# Mutating a minibinder against an Oscillatoriales sulfotransferase

The target is a sulfotransferase family protein from Oscillatoriales.

Target sequence: MKNNIVVLWSHPRSISTAFERMMMNRGDFKILHEPFAYVYYVLEKKGLPTGMIIDPEHPTQFEDIKNHILNCSPQQHVFLKDMAYHCYEYLVKDESFLQKLVNTFIIRDPAKSIPSYYFLDHNITKNEIGYQQQYYLFEKIIELSGEIPVVIDADDLQSDPEAIIASYCKKINIKFLRSALQWRSSYNQQWDVWKIWHADVASSSKIYSGSINQYEKNVTNNDIIRELYDYSLPFYKKMYQHRIVPDSTKILEKLAR

Starting minibinder: LTEKEKAMAKFGFKYEDHMESVNIVFAKILKNGNPESVSQFKFLIKRFEELEKEYNEIEKKFS

Predicted structure:
Amino acid sequence: MKNNIVVLWSHPRSISTAFERMMMNRGDFKILHEPFAYVYYVLEKKGLPTGMIIDPEHPTQFEDIKNHILNCSPQQHVFLKDMAYHCYEYLVKDESFLQKLVNTFIIRDPAKSIPSYYFLDHNITKNEIGYQQQYYLFEKIIELSGEIPVVIDADDLQSDPEAIIASYCKKINIKFLRSALQWRSSYNQQWDVWKIWHADVASSSKIYSGSINQYEKNVTNNDIIRELYDYSLPFYKKMYQHRIVPDSTKILEKLAR
Amino acid sequence: LTEKEKAMAKFGFKYEDHMESVNIVFAKILKNGNPESVSQFKFLIKRFEELEKEYNEIEKKFS
């Protein structure tokens, strides 16, 4: 019996890292965090994002990363979260690899993701927003499999994680595990640490009092955000119509008509 | 899931999404201490205080 290789194809600011954490909490999957980022940022030298710590022993060639992933699956189930734009040209040329994966997708309304990204980094490119390559990969997978892969809407996930994750598990034929959603109560310790850091930072004479208000800049009031939104929206919409809609949500929608 | 477990699951996704932003900004501060990054961190910590309040309200409601 073969172990599954499940991939969550994401785009920036889609809450995919929280989903990855949930999969880690299951305990039955080996978790790989964006292994193909090394193709894009290290091999192809596409401008390393702030916060990415490079492991010098991590493979950078697509074939080596692919083989690492495939070599993990005989031992246990593998889950990875990655972005199509990291390795799109390699993926679409390797149809046999794509067919070995349980390909799944997470998307977020670009009216929410792009302002969140802009808050973190004003130097957003159309390629690195990720919607176009994510959609093209989605279409390629339909072409190869003849089936529509699982799509999660991030807002639905945040609103009703149990229903969305139960549907996700059913569609990819894995057990729903309540333990994956039982978040630990270590939050108080982290809050104390962050409060100390905030106090230290606030007392610095270098603290800029005119800080950027998160989400103050949005689609309605910022030309850069609007241009990126208009570019991304068609790709988002085409995937959104295929999103998981749990049975309880379908009932409520019918009643609202 | 129980009603407490449902509330905690929703909180958990919100918390982890926020922590991703915090970790990104913190990495910027460690790298070069940019004043803009410090202001971003200050803003995110205020939102972290709102999350702490929400967590405590969930615990109180189901105690």

All structures and binding outcomes here are computed predictions, with no experimental measurements behind them.

## 1. L1Y

The binder's N-terminal Leu1 rested against target Glu162, Arg178 and Leu181, hydrogen-bonding to Glu162 through its backbone. Tyrosine left predicted binding about the same, so the starting design remained the baseline. The ring touched Glu162 and Arg178, but the Leu181 contact and hydrogen bond disappeared, as did binder Glu5's salt bridge to target Arg178.

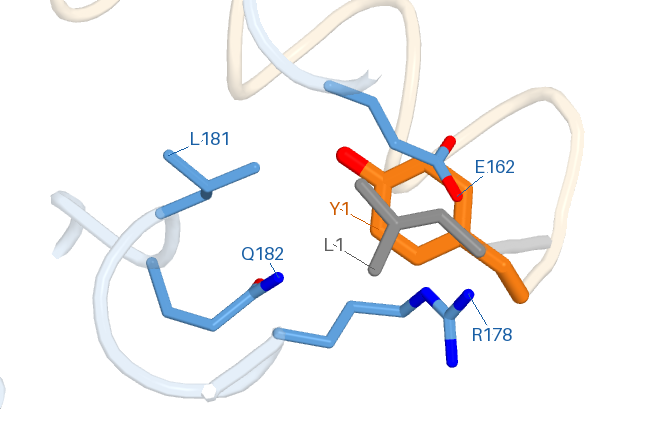
L1Y near target Glu162, Arg178 and Leu181, with the old side chain gray, the new one orange and target residues blue. These views use one predicted model apiece and draw its polar contacts as dashes; a bond that most other predictions lack is treated as absent in the text.

## 2. V25A

Val25, in the binder's first helix, only grazed target Leu120. With alanine, the modelled interaction held steady, and the mutation was set aside. Ala25 made no lasting contact, suggesting valine had contributed little.

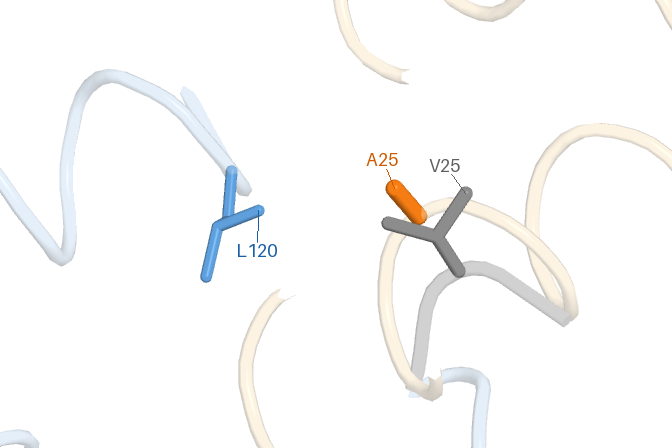
V25A beside target Leu120.

## 3. I24W/V38I/F41Y

Binder Ile24 touched target Leu120. On the second helix, Val38 brushed target Val201 and Ile207, while Phe41 met Trp194, Trp197 and His198. The trio was predicted to bind about as well as the baseline and was not kept.

Trp24 added target Pro49 and Tyr117, Ile38 had no steady partner, and Tyr41 traded Trp197 for Val201. Elsewhere, binder Lys42 and Glu50 gained contacts while Met19 lost target Trp194. Gains and losses may have cancelled.

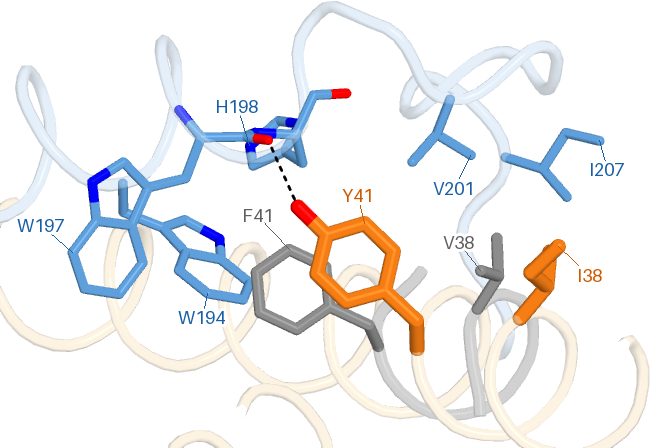
F41Y and V38I with target Trp194, Trp197, His198, Val201 and Ile207.

## 4. E36D

Glu36, in the binder's second helix, made glancing contact with target His122. Shortening it to aspartate had no clear effect on predicted binding, and the baseline stood. Asp36 found no steady partner, consistent with a peripheral position.

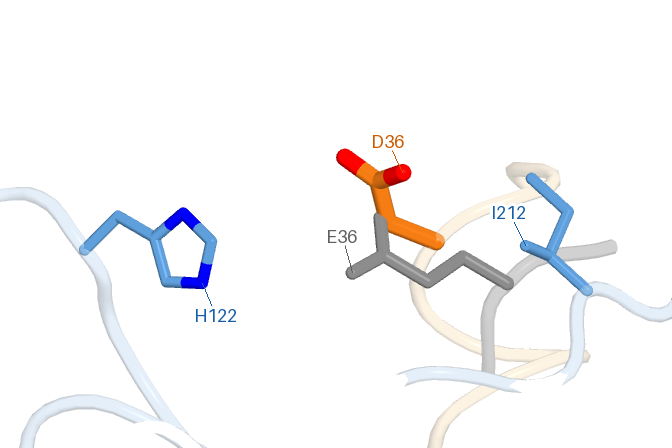
E36D near target His122 and Ile212.

## 5. F43L

Binder Phe43 lay against target Phe119, Asn213 and Gln214. The leucine candidate was predicted to bind similarly and was not adopted. Leu43 held Phe119 and exchanged the other partners for Tyr215, so a nonaromatic hydrophobic side chain apparently sufficed.

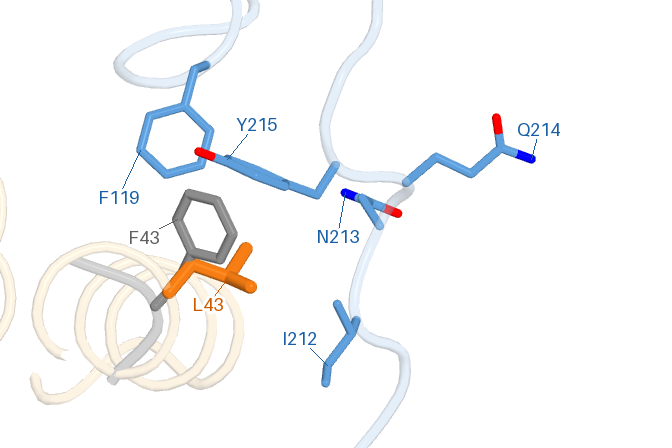
F43L with target Phe119, Asn213, Gln214 and Tyr215.

## 6. M8A

Met8, early in the binder's first helix, skimmed target Trp183. Trimming it to alanine left the modelled interaction essentially unchanged, so methionine stayed. Ala8 had no stable target contact, and there had probably been little to lose.

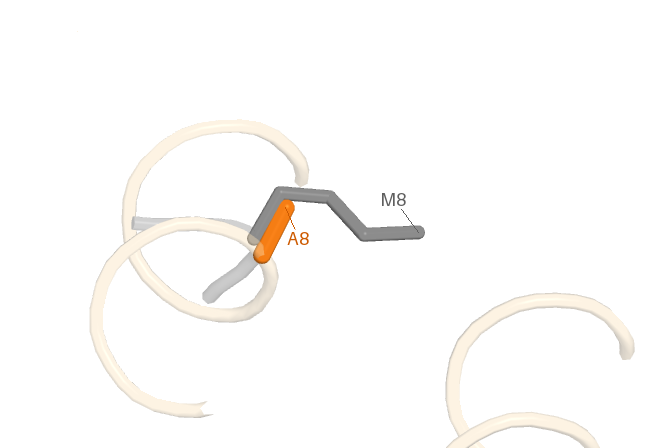
M8A, with no target residue close enough to draw.

## 7. K28Y

Binder Lys28, on the first helix, touched target Thr50 and hydrogen-bonded to the backbone of Leu120. Tyrosine was predicted to weaken binding and was discarded. Tyr28 made the same contacts, so these do not explain the decline. Lysine's charge or flexibility may have mattered.

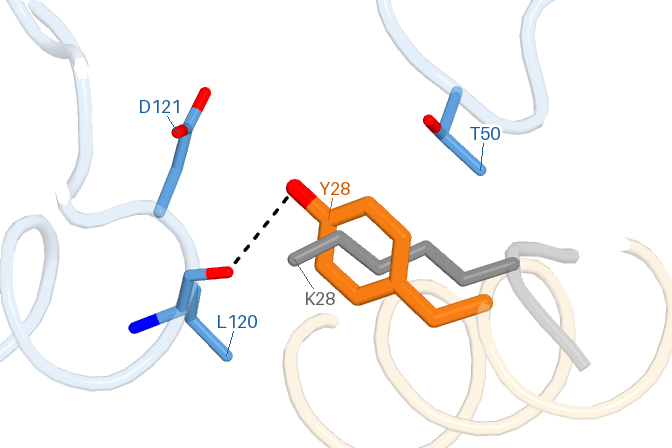
K28Y beside target Thr50, Leu120 and Asp121.

## 8. F48L

Phe48, on the binder's second helix, sat against target Trp191 and Trp194. With leucine, the modelled interaction got stronger, making this candidate the baseline. Leu48 kept both partners, and binder Lys42 gained contact with target Val201. The smaller side chain may have let the helix settle more comfortably against the bulky tryptophans.

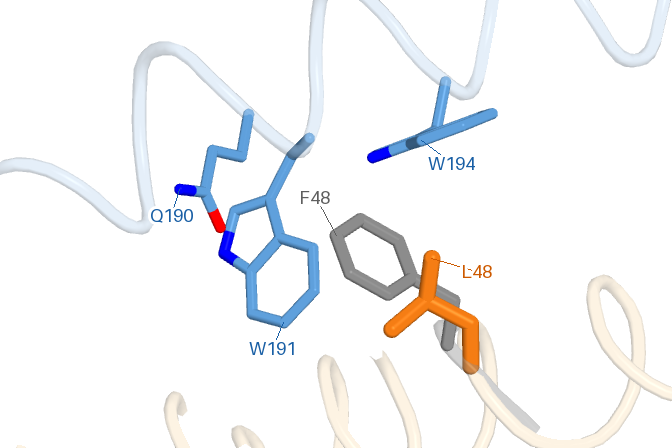
F48L with target Gln190, Trp191 and Trp194.

## 9. V38Y

In this baseline, binder Val38 hardly reached target Val201. Tyrosine was predicted to strengthen binding and was carried forward alongside F48L.

Tyr38 lay against target Val201 and Ile207, plausibly spanning a gap to this hydrophobic patch that valine and isoleucine were too short to fill. Binder Ile24 also gained contact with target Leu120 and binder Ser39 hydrogen-bonded to target Tyr215, although binder Phe13 lost target Leu181.

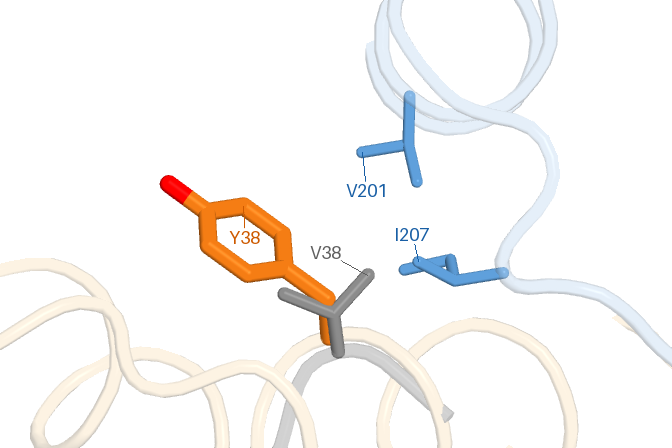
V38Y beside target Val201 and Ile207.

## 10. R47Q

Arg47, on the binder's second helix, had no steady target partner. Glutamine made no appreciable difference to predicted binding, and arginine was retained. Gln47 was equally unengaged. The hydrogen bond from binder Ser39 to target Tyr215 vanished, suggesting it was dispensable.

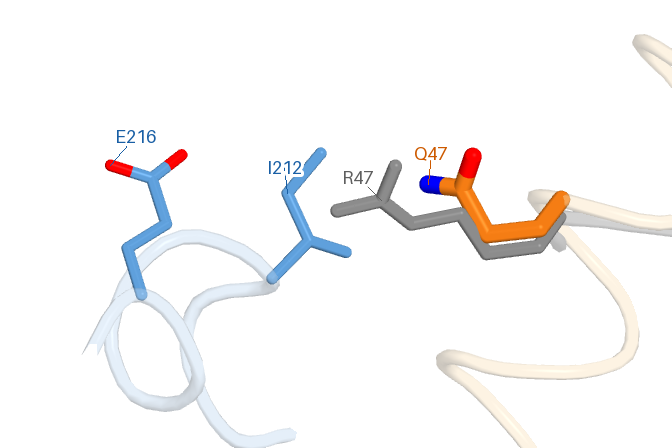
R47Q near target Ile212 and Glu216.

## 11. F13Q

Phe13, in the binder's first helix, nestled among target Ala18, Met22, Leu157, Pro161, Ile165 and Trp183. The glutamine candidate was predicted to bind worse and was dropped.

Gln13 reached target Gln158 and hydrogen-bonded to Leu157's backbone, but lost Pro161, Ile165 and Trp183. Binder Asp17 also lost its salt bridge to target Arg108. A polar amide was probably poor compensation for a ring filling this hydrophobic pocket.

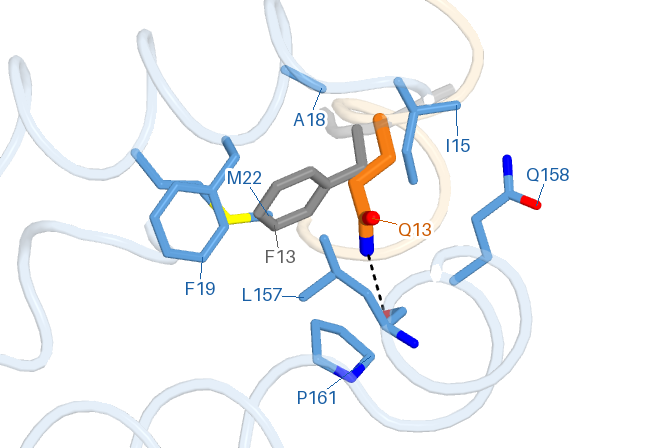
F13Q among target Ala18, Met22, Leu157, Gln158 and Pro161.

## 12. D17P/Y38K/L44I

Binder Asp17 touched target Ile15 and formed a salt bridge with Arg108. Binder Tyr38 covered target Val201 and Ile207, and binder Leu44 met target Phe119. Together, the mutations were predicted to weaken binding sharply, and none was kept.

No reliable bound arrangement emerged. Proline could have distorted the first helix while removing a charge pair, lysine put charge beside a hydrophobic patch, and isoleucine added branching near the backbone. Their effects could not be separated.

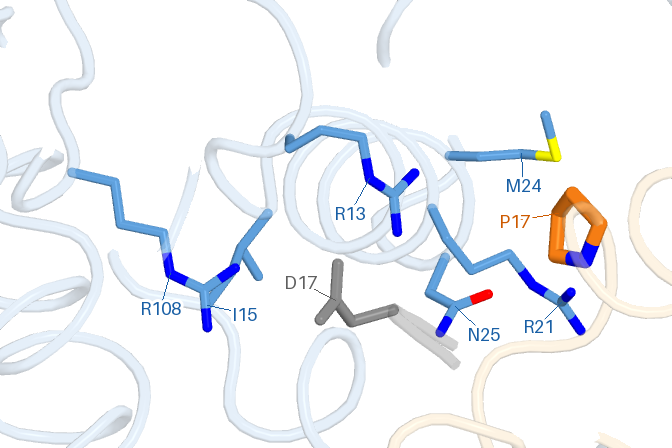
D17P overlaid on the baseline's pose, near target Arg13, Ile15, Arg21 and Arg108.

## 13. Y15F/S21M/F26H

On the binder's first helix, Tyr15 touched target Tyr187 and Trp191 and hydrogen-bonded to Gln190. Binder Ser21 hydrogen-bonded to target Arg13, and binder Phe26 leaned on target Trp194 and Trp197. This candidate was predicted to bind better and became the baseline.

Phe15 kept its neighbours without the hydrogen bond. Met21 gave up serine's bond but lay against target Arg13, Phe119 and Leu120. His26 retained both tryptophans and hydrogen-bonded to Trp197. Binder Phe13 regained target Leu181, while binder Asp17 lost its bridge to target Arg108. Added hydrophobic burial and the new hydrogen bond were both plausible contributors, but this candidate could not apportion credit.

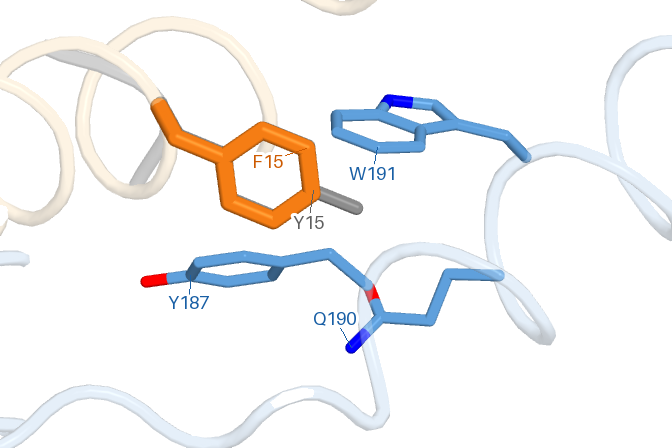
Y15F with target Tyr187, Gln190 and Trp191.

## 14. F15Y

Binder Phe15 rested on target Tyr187, Gln190 and Trp191. Restoring tyrosine left predicted binding roughly level, and phenylalanine stayed. Tyr15 kept those contacts and recovered the Gln190 hydrogen bond, to no evident benefit. The preceding gain therefore probably came from S21M, F26H or both.

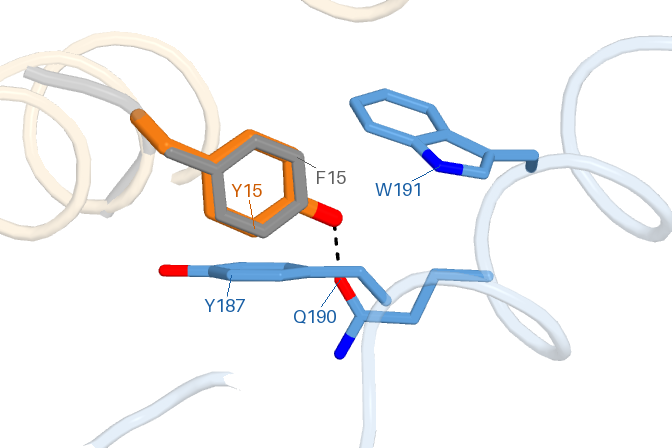
F15Y with target Tyr187, Gln190 and Trp191.

## 15. M19T

Met19, in the binder's first helix, lay against target Trp194. With threonine, the modelled interaction got much weaker, and the mutation was rejected.

The candidate could not be placed confidently on the target. Short, polar and branched, threonine may have covered the tryptophan poorly or destabilized the helix. The Met19 contact had disappeared in candidate 3 without a net penalty, so its loss alone seems an incomplete explanation.

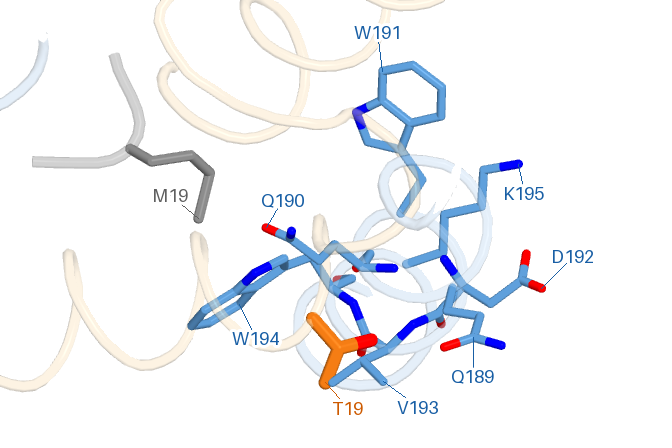
M19T overlaid on the baseline's pose, near target Gln190, Trp191, Val193 and Trp194.

## The resulting design

Candidate 13 was the best overall, carrying Y15F/S21M/F26H/V38Y/F48L. It was predicted to bind far better than the starting design, with a confidently modelled interface.

Final sequence: LTEKEKAMAKFGFKFEDHMEMVNIVHAKILKNGNPESYSQFKFLIKRLEELEKEYNEIEKKFS

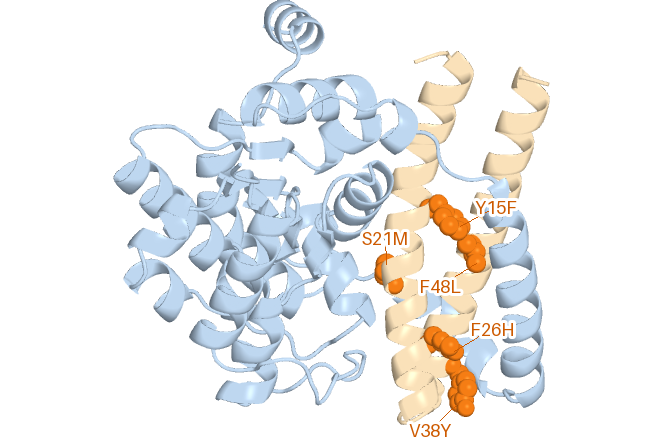
The final complex, with the target pale blue, the binder pale orange and side chains differing from the start shown as orange spheres.

## What this target wants

The predictions favor hydrophobic side chains that fit their sites. Binder Phe13 filled the pocket around target Met22, Leu157, Ile165 and Trp183. Against the target's Trp191, Trp194 and Trp197, the favored binder had Met19, Leu48 rather than phenylalanine, and either phenylalanine or tyrosine at 15. Binder Tyr38 supplied the reach to target Val201. Met21, against target Phe119 and Leu120, and His26, hydrogen-bonded to target Trp197, are best kept together, since neither was tested alone.

Among polar residues, the predictions favor lysine over tyrosine at binder position 28. The final model also paired binder Asp17 and Glu20 with target Arg13, Glu5 with target Arg178, and Glu52 with target Lys195, though these salt bridges were not individually tested.

Binder positions 1, 8, 25, 36, 43 and 47 tolerated the substitutions tried. The predictions argue against glutamine at 13, threonine at 19 and the D17P/Y38K/L44I combination, and against giving up a well-filled hydrophobic pocket for a hydrogen bond.